User: The surface this binder covers is a patch of strands and surrounding loops on a bacterial glyoxalase/bleomycin resistance protein/dioxygenase. The binder is a helical minibinder of 90 residues.

Target sequence: MTVRFNHTIIAAKDKVRSARFLAELLGLPEPQPFGHFQAVKLDDGVSLDYIESSGDFPGQHYAFLVSDDVFDALIAKIRERGIQHWADPQGRHPGEINTHDGGRGVYFQDPSGHFMEAITVPYGGW

Starting binder: SKEAAERAKDELSKLFEEIRAALKAGDAERAKEAIKQYYETIKGLYYSEEVENAYKEALEKAEKGDKASVIRLLMQMLVAFKNAIRKMNQ

Predicted structure:
């Protein structure tokens, strides 16, 4: 039995800005234009297809499982660029990371208002 | 109000940590009580059937010790809450 996630559409206020934001922070290839989308390609071939949406849209939560090296680079970029981040999803532990689950985790917001998370260990692995 | 929403976020952050600690300790009753308080804190400002259903499922998952599912359900509730507060402030 084989079922694998292949792609999804992510709403954005500015698709190029939001796609580049994520790709640069996670060390992914430069986003590519694809029809109406700006596509961010993950390591396993999954595509995040950013589309500009008019009007208001809900913030969504996106969590990425990353290697320790990617996490280190992410944190360095976050600090260098002065990007607001939190140890908790409620936003009450600013400028911190967490060590829940026996790994590391961090929350940040993308330019479109989505709630982003990077973790080095899957939830429940503790 | 904005003040009420900020106080709610403070309480939700504390409860989130309490829930994680209870789940780590295998203490389902402590986890369920904290999950109830988490839901009641949200409900005090924003009600939806979707959030209520997530809450009920989180209680079931906590009873079974399914830590990852509980955390994901708390995140669903939080995302819905944040979106509701954002729209109210527009």
């Amino acid at each position: 039995m084989t079922v694998r996630f292949n792609h999804t559409i992510i709403a954005a206020k500015d698709k190029v800005r939001s796609a580049r934001f994520l790709a640069e922070l996670l060390g992914l290839p430069e986003p590519q234009p694809f029809g109406h989308f700006q596509a961010v390609k993950l390591d396993d071939g999954v595509s995040l297809d950013y589309i500009e949406s008019s009007g208001d849209f809900p913030g969504q939560h996106y969590a990425f499982l990353v290697s320790d090296d990617v996490f280190d680079a992410l944190i360095a970029k976050i600090r260098e660029r002065g990007i607001q981040h939190w140890a908790d999803p409620q936003g009450r532990h600013p400028g911190e990371i967490n060590t829940h689950d026996g790994g590391r985790g961090v929350y940040f917001q993308d330019p479109s208002g989505h709630f982003m998370e990077a973790i080095t260990v899957p939830y429940g692995g503790w | 109000s904005k003040e009420a929403a900020e106080r709610a976020k403070d309480e939700l952050s504390k409860l989130f940590e309490e829930i994680r600690a209870a789940l780590k300790a295998g203490d389902a009753e402590r986890a369920k009580e904290a999950i109830k308080q988490y839901y009641e804190t949200i409900k005090g400002l924003y009600y939806s059937e979707e959030v209520e259903n997530a809450y009920k499922e989180a209680l079931e998952k906590a009873e079974k010790g399914d830590k990852a599912s509980v955390i994901r359900l708390l995140m669903q509730m939080l995302v819905a809450f944040k979106n509701a507060i954002r729209k109210m402030n527009q």

How do the two meet?

Expert: All structures and binding effects here are computed, not measured. The binder's helix 1 runs along the target loops carrying D88 to R92, H100 and D101. Helix 4 stretches from the target's Y123 and W126, across H61 and F115, to the loop around P58. Each step compares a binder mutation with the current lead, initially the starting design.

User: The binder's A68, in helix 4, rests against the target's Y123. What does A68M do?

Expert: It is computed to be unfavorable, and the variant has no reliable docked position. Methionine may be too long for a spot so close to the tyrosine ring.

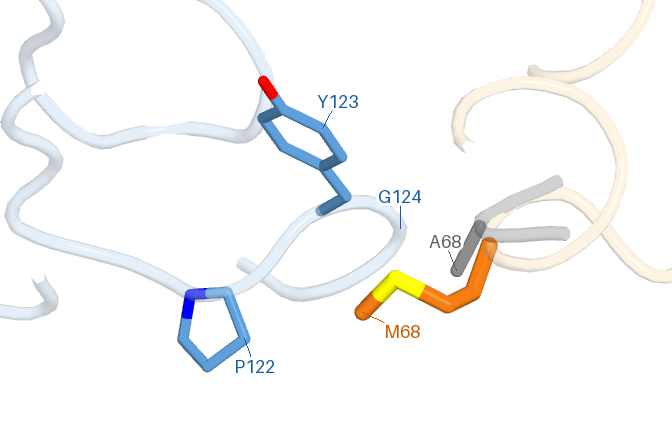
A68M near the target's P122, Y123 and G124, with the old side chain gray, the new one orange and target residues blue. In every panel, a dashed line is a polar contact in that particular model; the text counts only contacts that most of the models share.

User: K87, also in helix 4, only grazes the target's D56. What about K87M?

Expert: This is predicted to destabilize the complex severely, leaving the binder's placement uncertain. So faint a contact hardly explains that, though a positive charge near the aspartate could help from a distance.

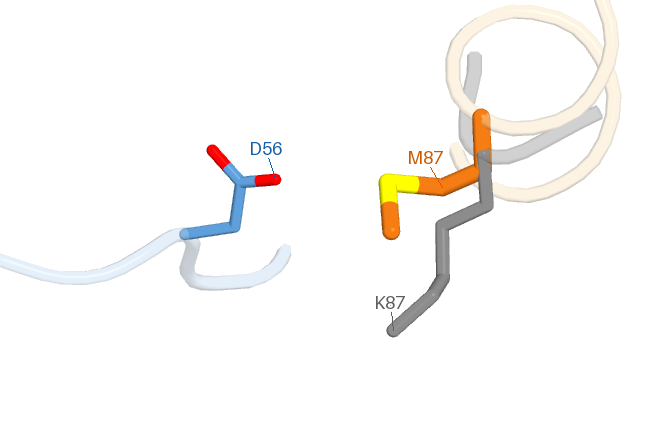
K87M beside the target's D56.

User: R72 in helix 4 lies against the target's Y123. How does R72Y fare?

Expert: Affinity is expected to fall, and no dependable binding mode emerges. Two tyrosines can stack, but a rigid ring may not fit where a flexible, charged arginine does.

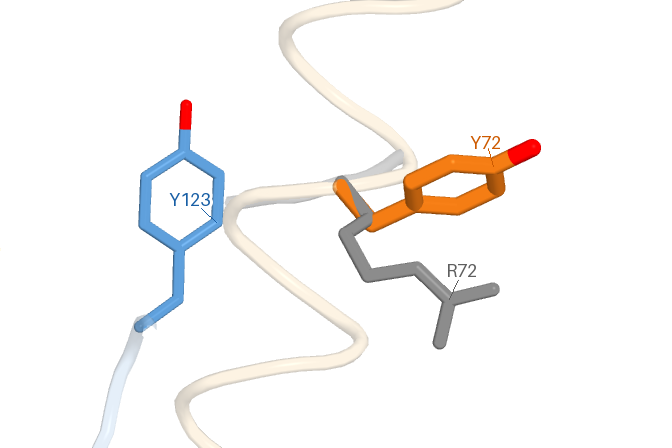
R72Y beside the target's Y123.

User: In helix 1, L12 just brushes the target's Q90. What happens with L12R?

Expert: The mutation is computed to be strongly unfavorable, with no clear bound arrangement. Leucine may mainly support the binder's own helix packing, which a long, charged side chain could disturb.

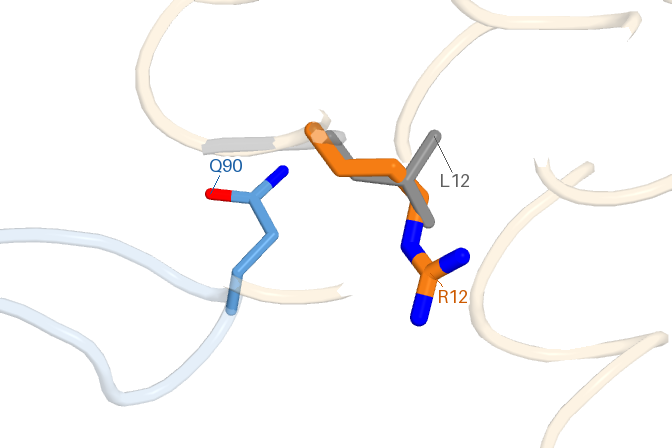
L12R, laid onto the earlier design's pose, near the target's Q90.

User: E17, in the same helix, has no lasting contact with the target. And E17R?

Expert: A large reduction in affinity is expected, and the variant cannot be placed with confidence. The contacts don't explain it. Reversing the charge might upset the binder's own nearby R20.

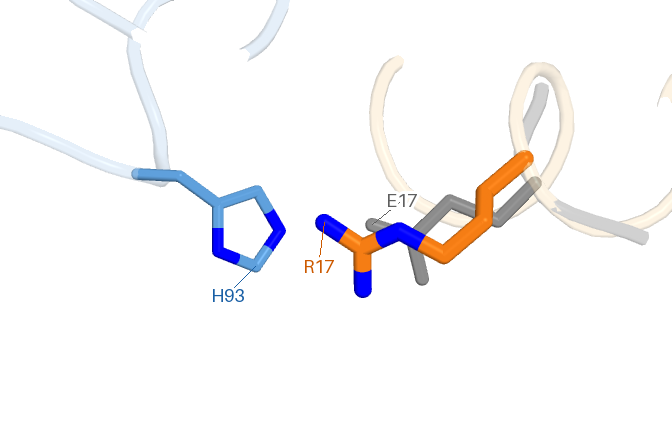
E17R, overlaid on the earlier pose, near the target's H93.

User: E6 in helix 1 holds the target's R92 through a salt bridge and a backbone hydrogen bond. What does E6P do?

Expert: It is predicted to destabilize the complex greatly, and the docking becomes unreliable. Proline cannot pair with arginine's charge, and it may also distort the helix.

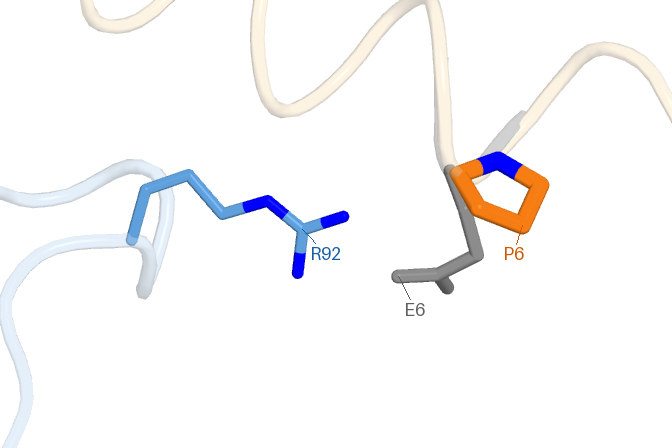
E6P, set on the earlier pose, beside the target's R92.

User: V79 in helix 4 sits against the target's F115. How about V79T?

Expert: That is computed to be unfavorable, without a trustworthy pose. Threonine has nearly valine's shape but swaps a methyl for a hydroxyl, which probably suits the nonpolar ring less well.

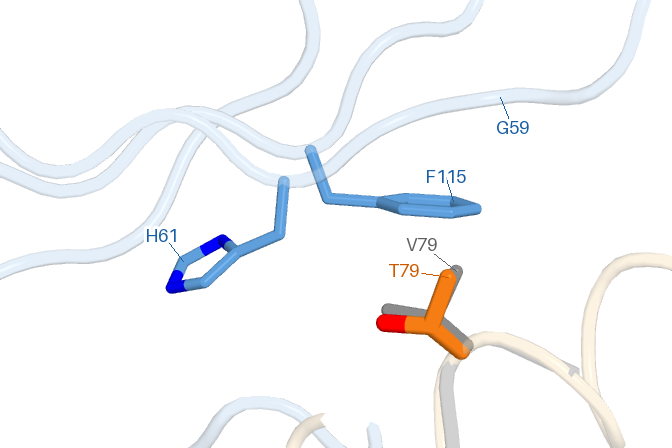
V79T, laid onto the earlier pose, near the target's G59, H61 and F115.

User: Back at L12, with its light touch on the target's Q90, what does L12F give?

Expert: It is expected to reduce affinity sharply, and the binding geometry is unresolved. Both a charged and a nonpolar replacement fare badly, so the position may lack room for anything bulkier than leucine.

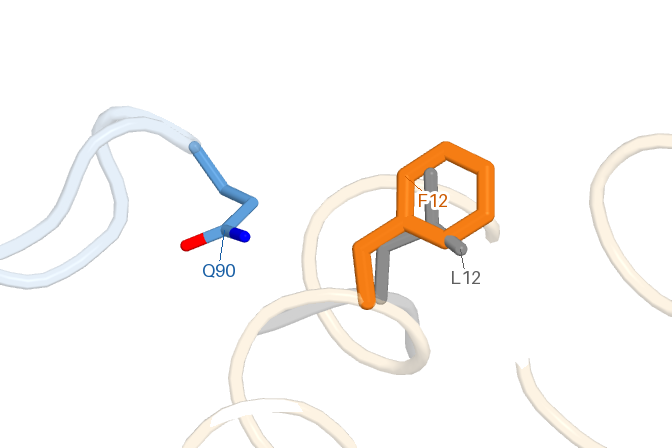
L12F near the target's Q90.

User: What if E6, the partner of the target's R92, is changed by E6M?

Expert: The result is computed to be very unfavorable, again with no settled pose. Methionine is comfortable in helices, so the missing negative charge is the likelier problem it shares with proline.

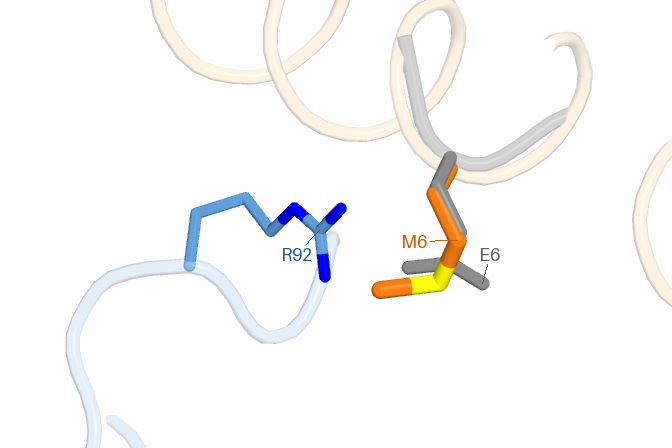
E6M, overlaid on the earlier pose, beside the target's R92.

User: One turn along helix 1, D10 also forms a salt bridge with the target's R92. What about D10G?

Expert: Marked destabilization of the complex is predicted, and the binder's position is in doubt. Glycine removes the charge and tends to loosen helices, and either could be responsible.

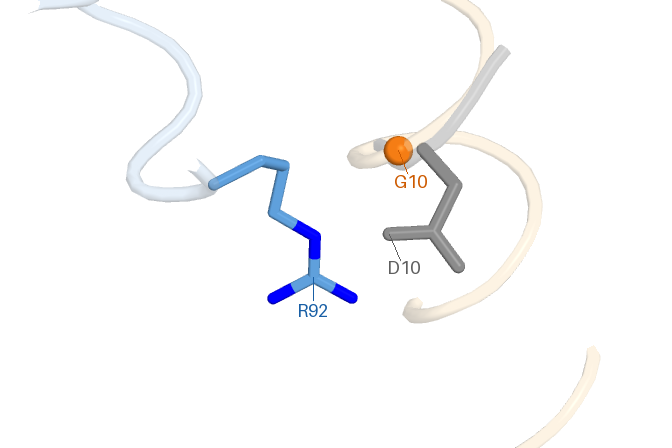
D10G, set on the earlier pose, beside the target's R92.

User: And E6R, replacing the glutamate that pairs with the target's R92?

Expert: Affinity is expected to drop steeply, with no credible docked structure. Arginine would face a like charge. All three replacements at this position remove the acid, which suggests that its salt bridge matters.

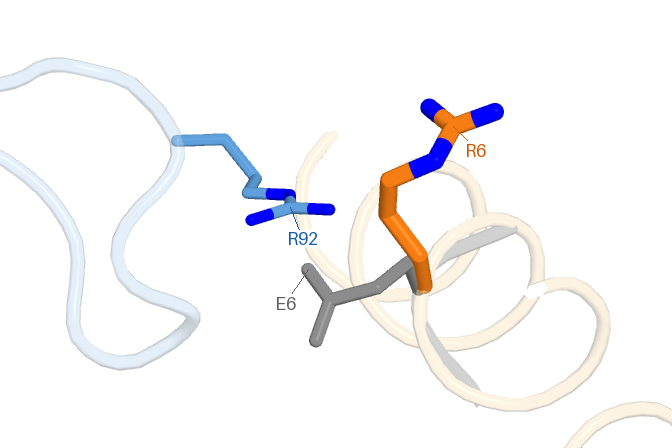
E6R, laid onto the earlier pose, beside the target's R92.

User: R20 in helix 1 leans on and hydrogen-bonds to the target's H100, and forms a salt bridge with its D101. What does R20K do?

Expert: It is computed to be highly unfavorable, and the pose is uncertain. Lysine keeps the charge, so the reach and flat, hydrogen-bonding tip of arginine are probably needed to engage both residues.

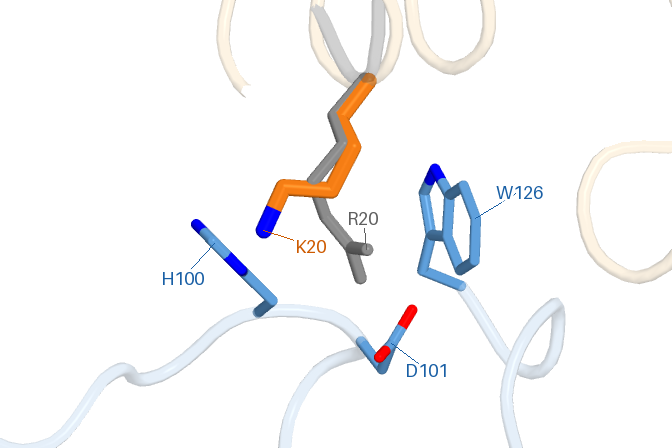
R20K, overlaid on the earlier pose, near the target's H100, D101 and W126.

User: K9 in helix 1 lies along the target's R92. How does K9L fare?

Expert: It is predicted to stabilize the complex substantially, and this variant becomes the current lead. Leucine contacts the target's Q90 as well as R92. It plausibly supplies nonpolar packing while removing a positive charge next to that arginine.

Farther away, the binder's R86 gives up its salt bridge with the target's D56. It now hydrogen-bonds to the target's Q109 and the backbone of G113, and rests on that glycine, which may contribute to the gain.

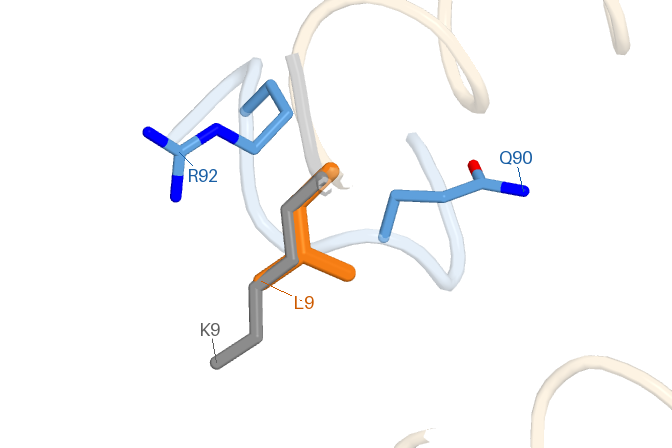
K9L beside the target's Q90 and R92.

User: In the current lead, R86 in helix 4 makes those hydrogen bonds and lies against the target's G113 and F115. What about R86K?

Expert: This is expected to reduce affinity, so arginine stays. Lysine loses those contacts and only skims the target's F57. Its single amino group probably cannot bridge two acceptors as arginine does.

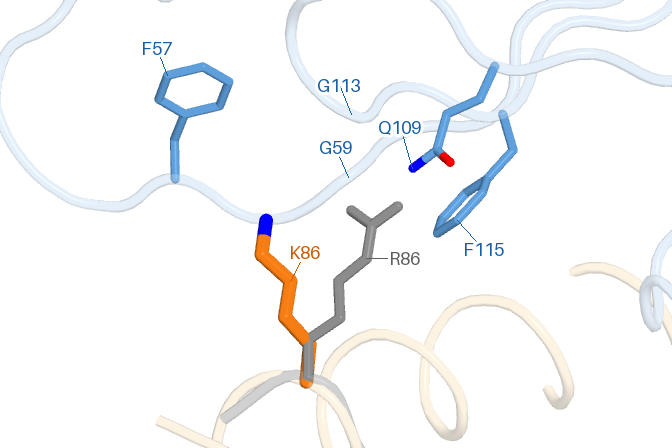
R86K near the target's F57, G59, Q109, G113 and F115.

User: F16 in helix 1 covers the target's P89 and Q90. What does F16W do?

Expert: The mutation is computed to be favorable and joins K9L in the current lead. Tryptophan keeps both partners, and the binder's D10 gains packing against the target's R92. The broader ring likely covers the proline and its loop more fully.

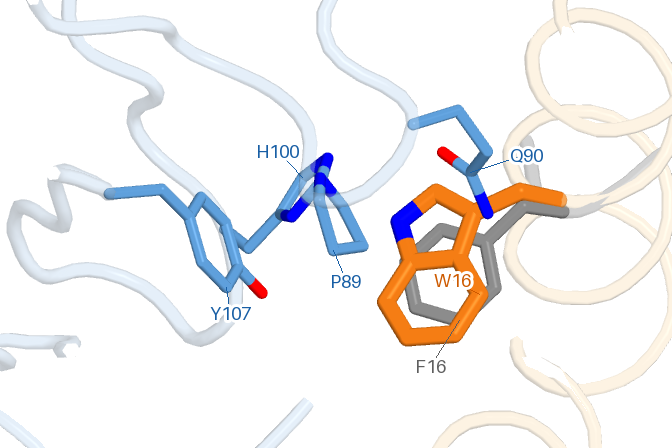
F16W near the target's P89, Q90, H100 and Y107.

User: L73 in helix 4 makes no consistent contact with the target. What happens with L73A?

Expert: It is expected to enhance affinity and is carried forward with K9L and F16W. Alanine has no regular target contact either, so the interface offers no explanation. A small, helix-friendly side chain might let the binder's helices settle differently.

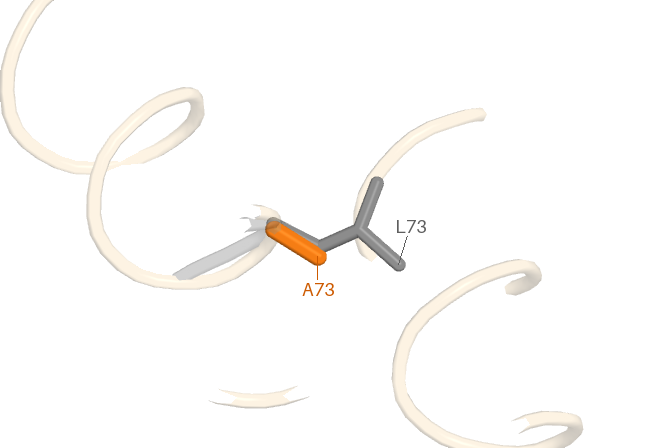
L73A, with no target residue close enough to be drawn.

User: V79 in helix 4 still touches the target's F115. What does V79F give?

Expert: It is predicted to destabilize the complex considerably, so valine stays. Phenylalanine reaches the target's H61 as well as F115, but contacts vanish elsewhere: the binder's L9, K67 and M75 lose their packing on the target's Q90, W126 and Y107, respectively. The ring may wedge the surfaces apart. Together with the threonine result, this suggests a site suited to a small, nonpolar side chain.

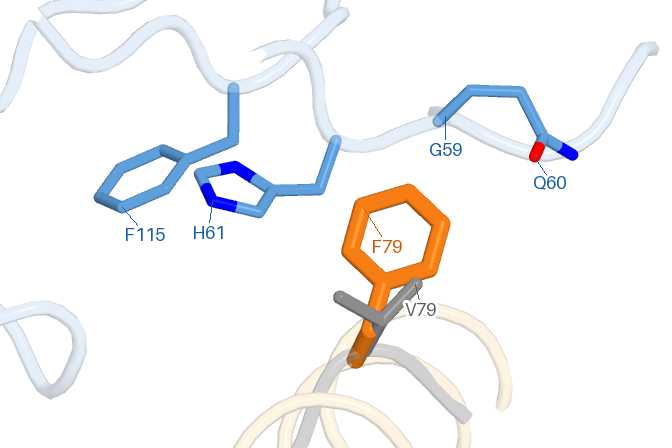
V79F near the target's G59, Q60, H61 and F115.

User: Which design is the best overall?

Expert: The one carrying K9L, F16W and L73A. Its predicted affinity is much greater than the starting design's, and its interface is modelled with confidence.

Final binder: SKEAAERALDELSKLWEEIRAALKAGDAERAKEAIKQYYETIKGLYYSEEVENAYKEALEKAEKGDKASVIRALMQMLVAFKNAIRKMNQ

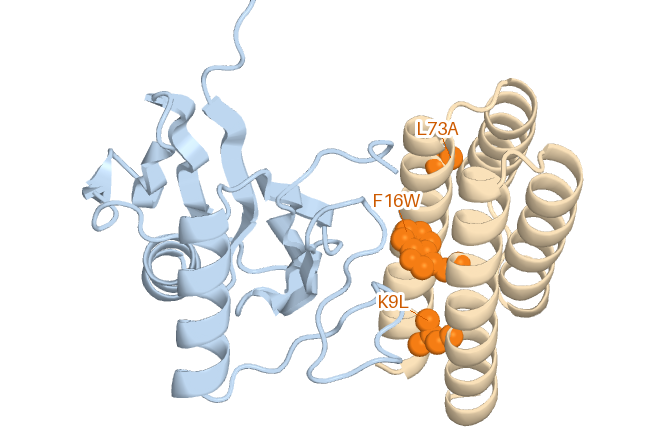
The whole final complex, with the target pale blue, the binder pale orange and the side chains that differ from the start as orange spheres.

User: What does this target want from a binder?

Expert: On helix 1, the predictions favor acids at binder positions 6 and 10, flanking a leucine at 9, around the target's R92. They favor tryptophan at 16 over the target's P89 and Q90, and arginine at 20 against its H100 and D101. Glutamate is preferred to arginine at 17, and in the final design it hydrogen-bonds to the target's H100.

On helix 4, they favor alanine at 68 and arginine at 72 beside the target's Y123, valine at 79 on its F115, and arginine at 86 reaching its Q109 and G113. The binder's M75, L78, K82 and N83 also line the interface but are untested. At the margins and beyond, the predictions favor leucine at 12, alanine at 73 and lysine at 87.

They argue against removing the acids that face the target's R92, substituting lysine for arginine at binder positions 20 or 86, adding bulk at 12, 68 or 79, and placing a polar group at 79.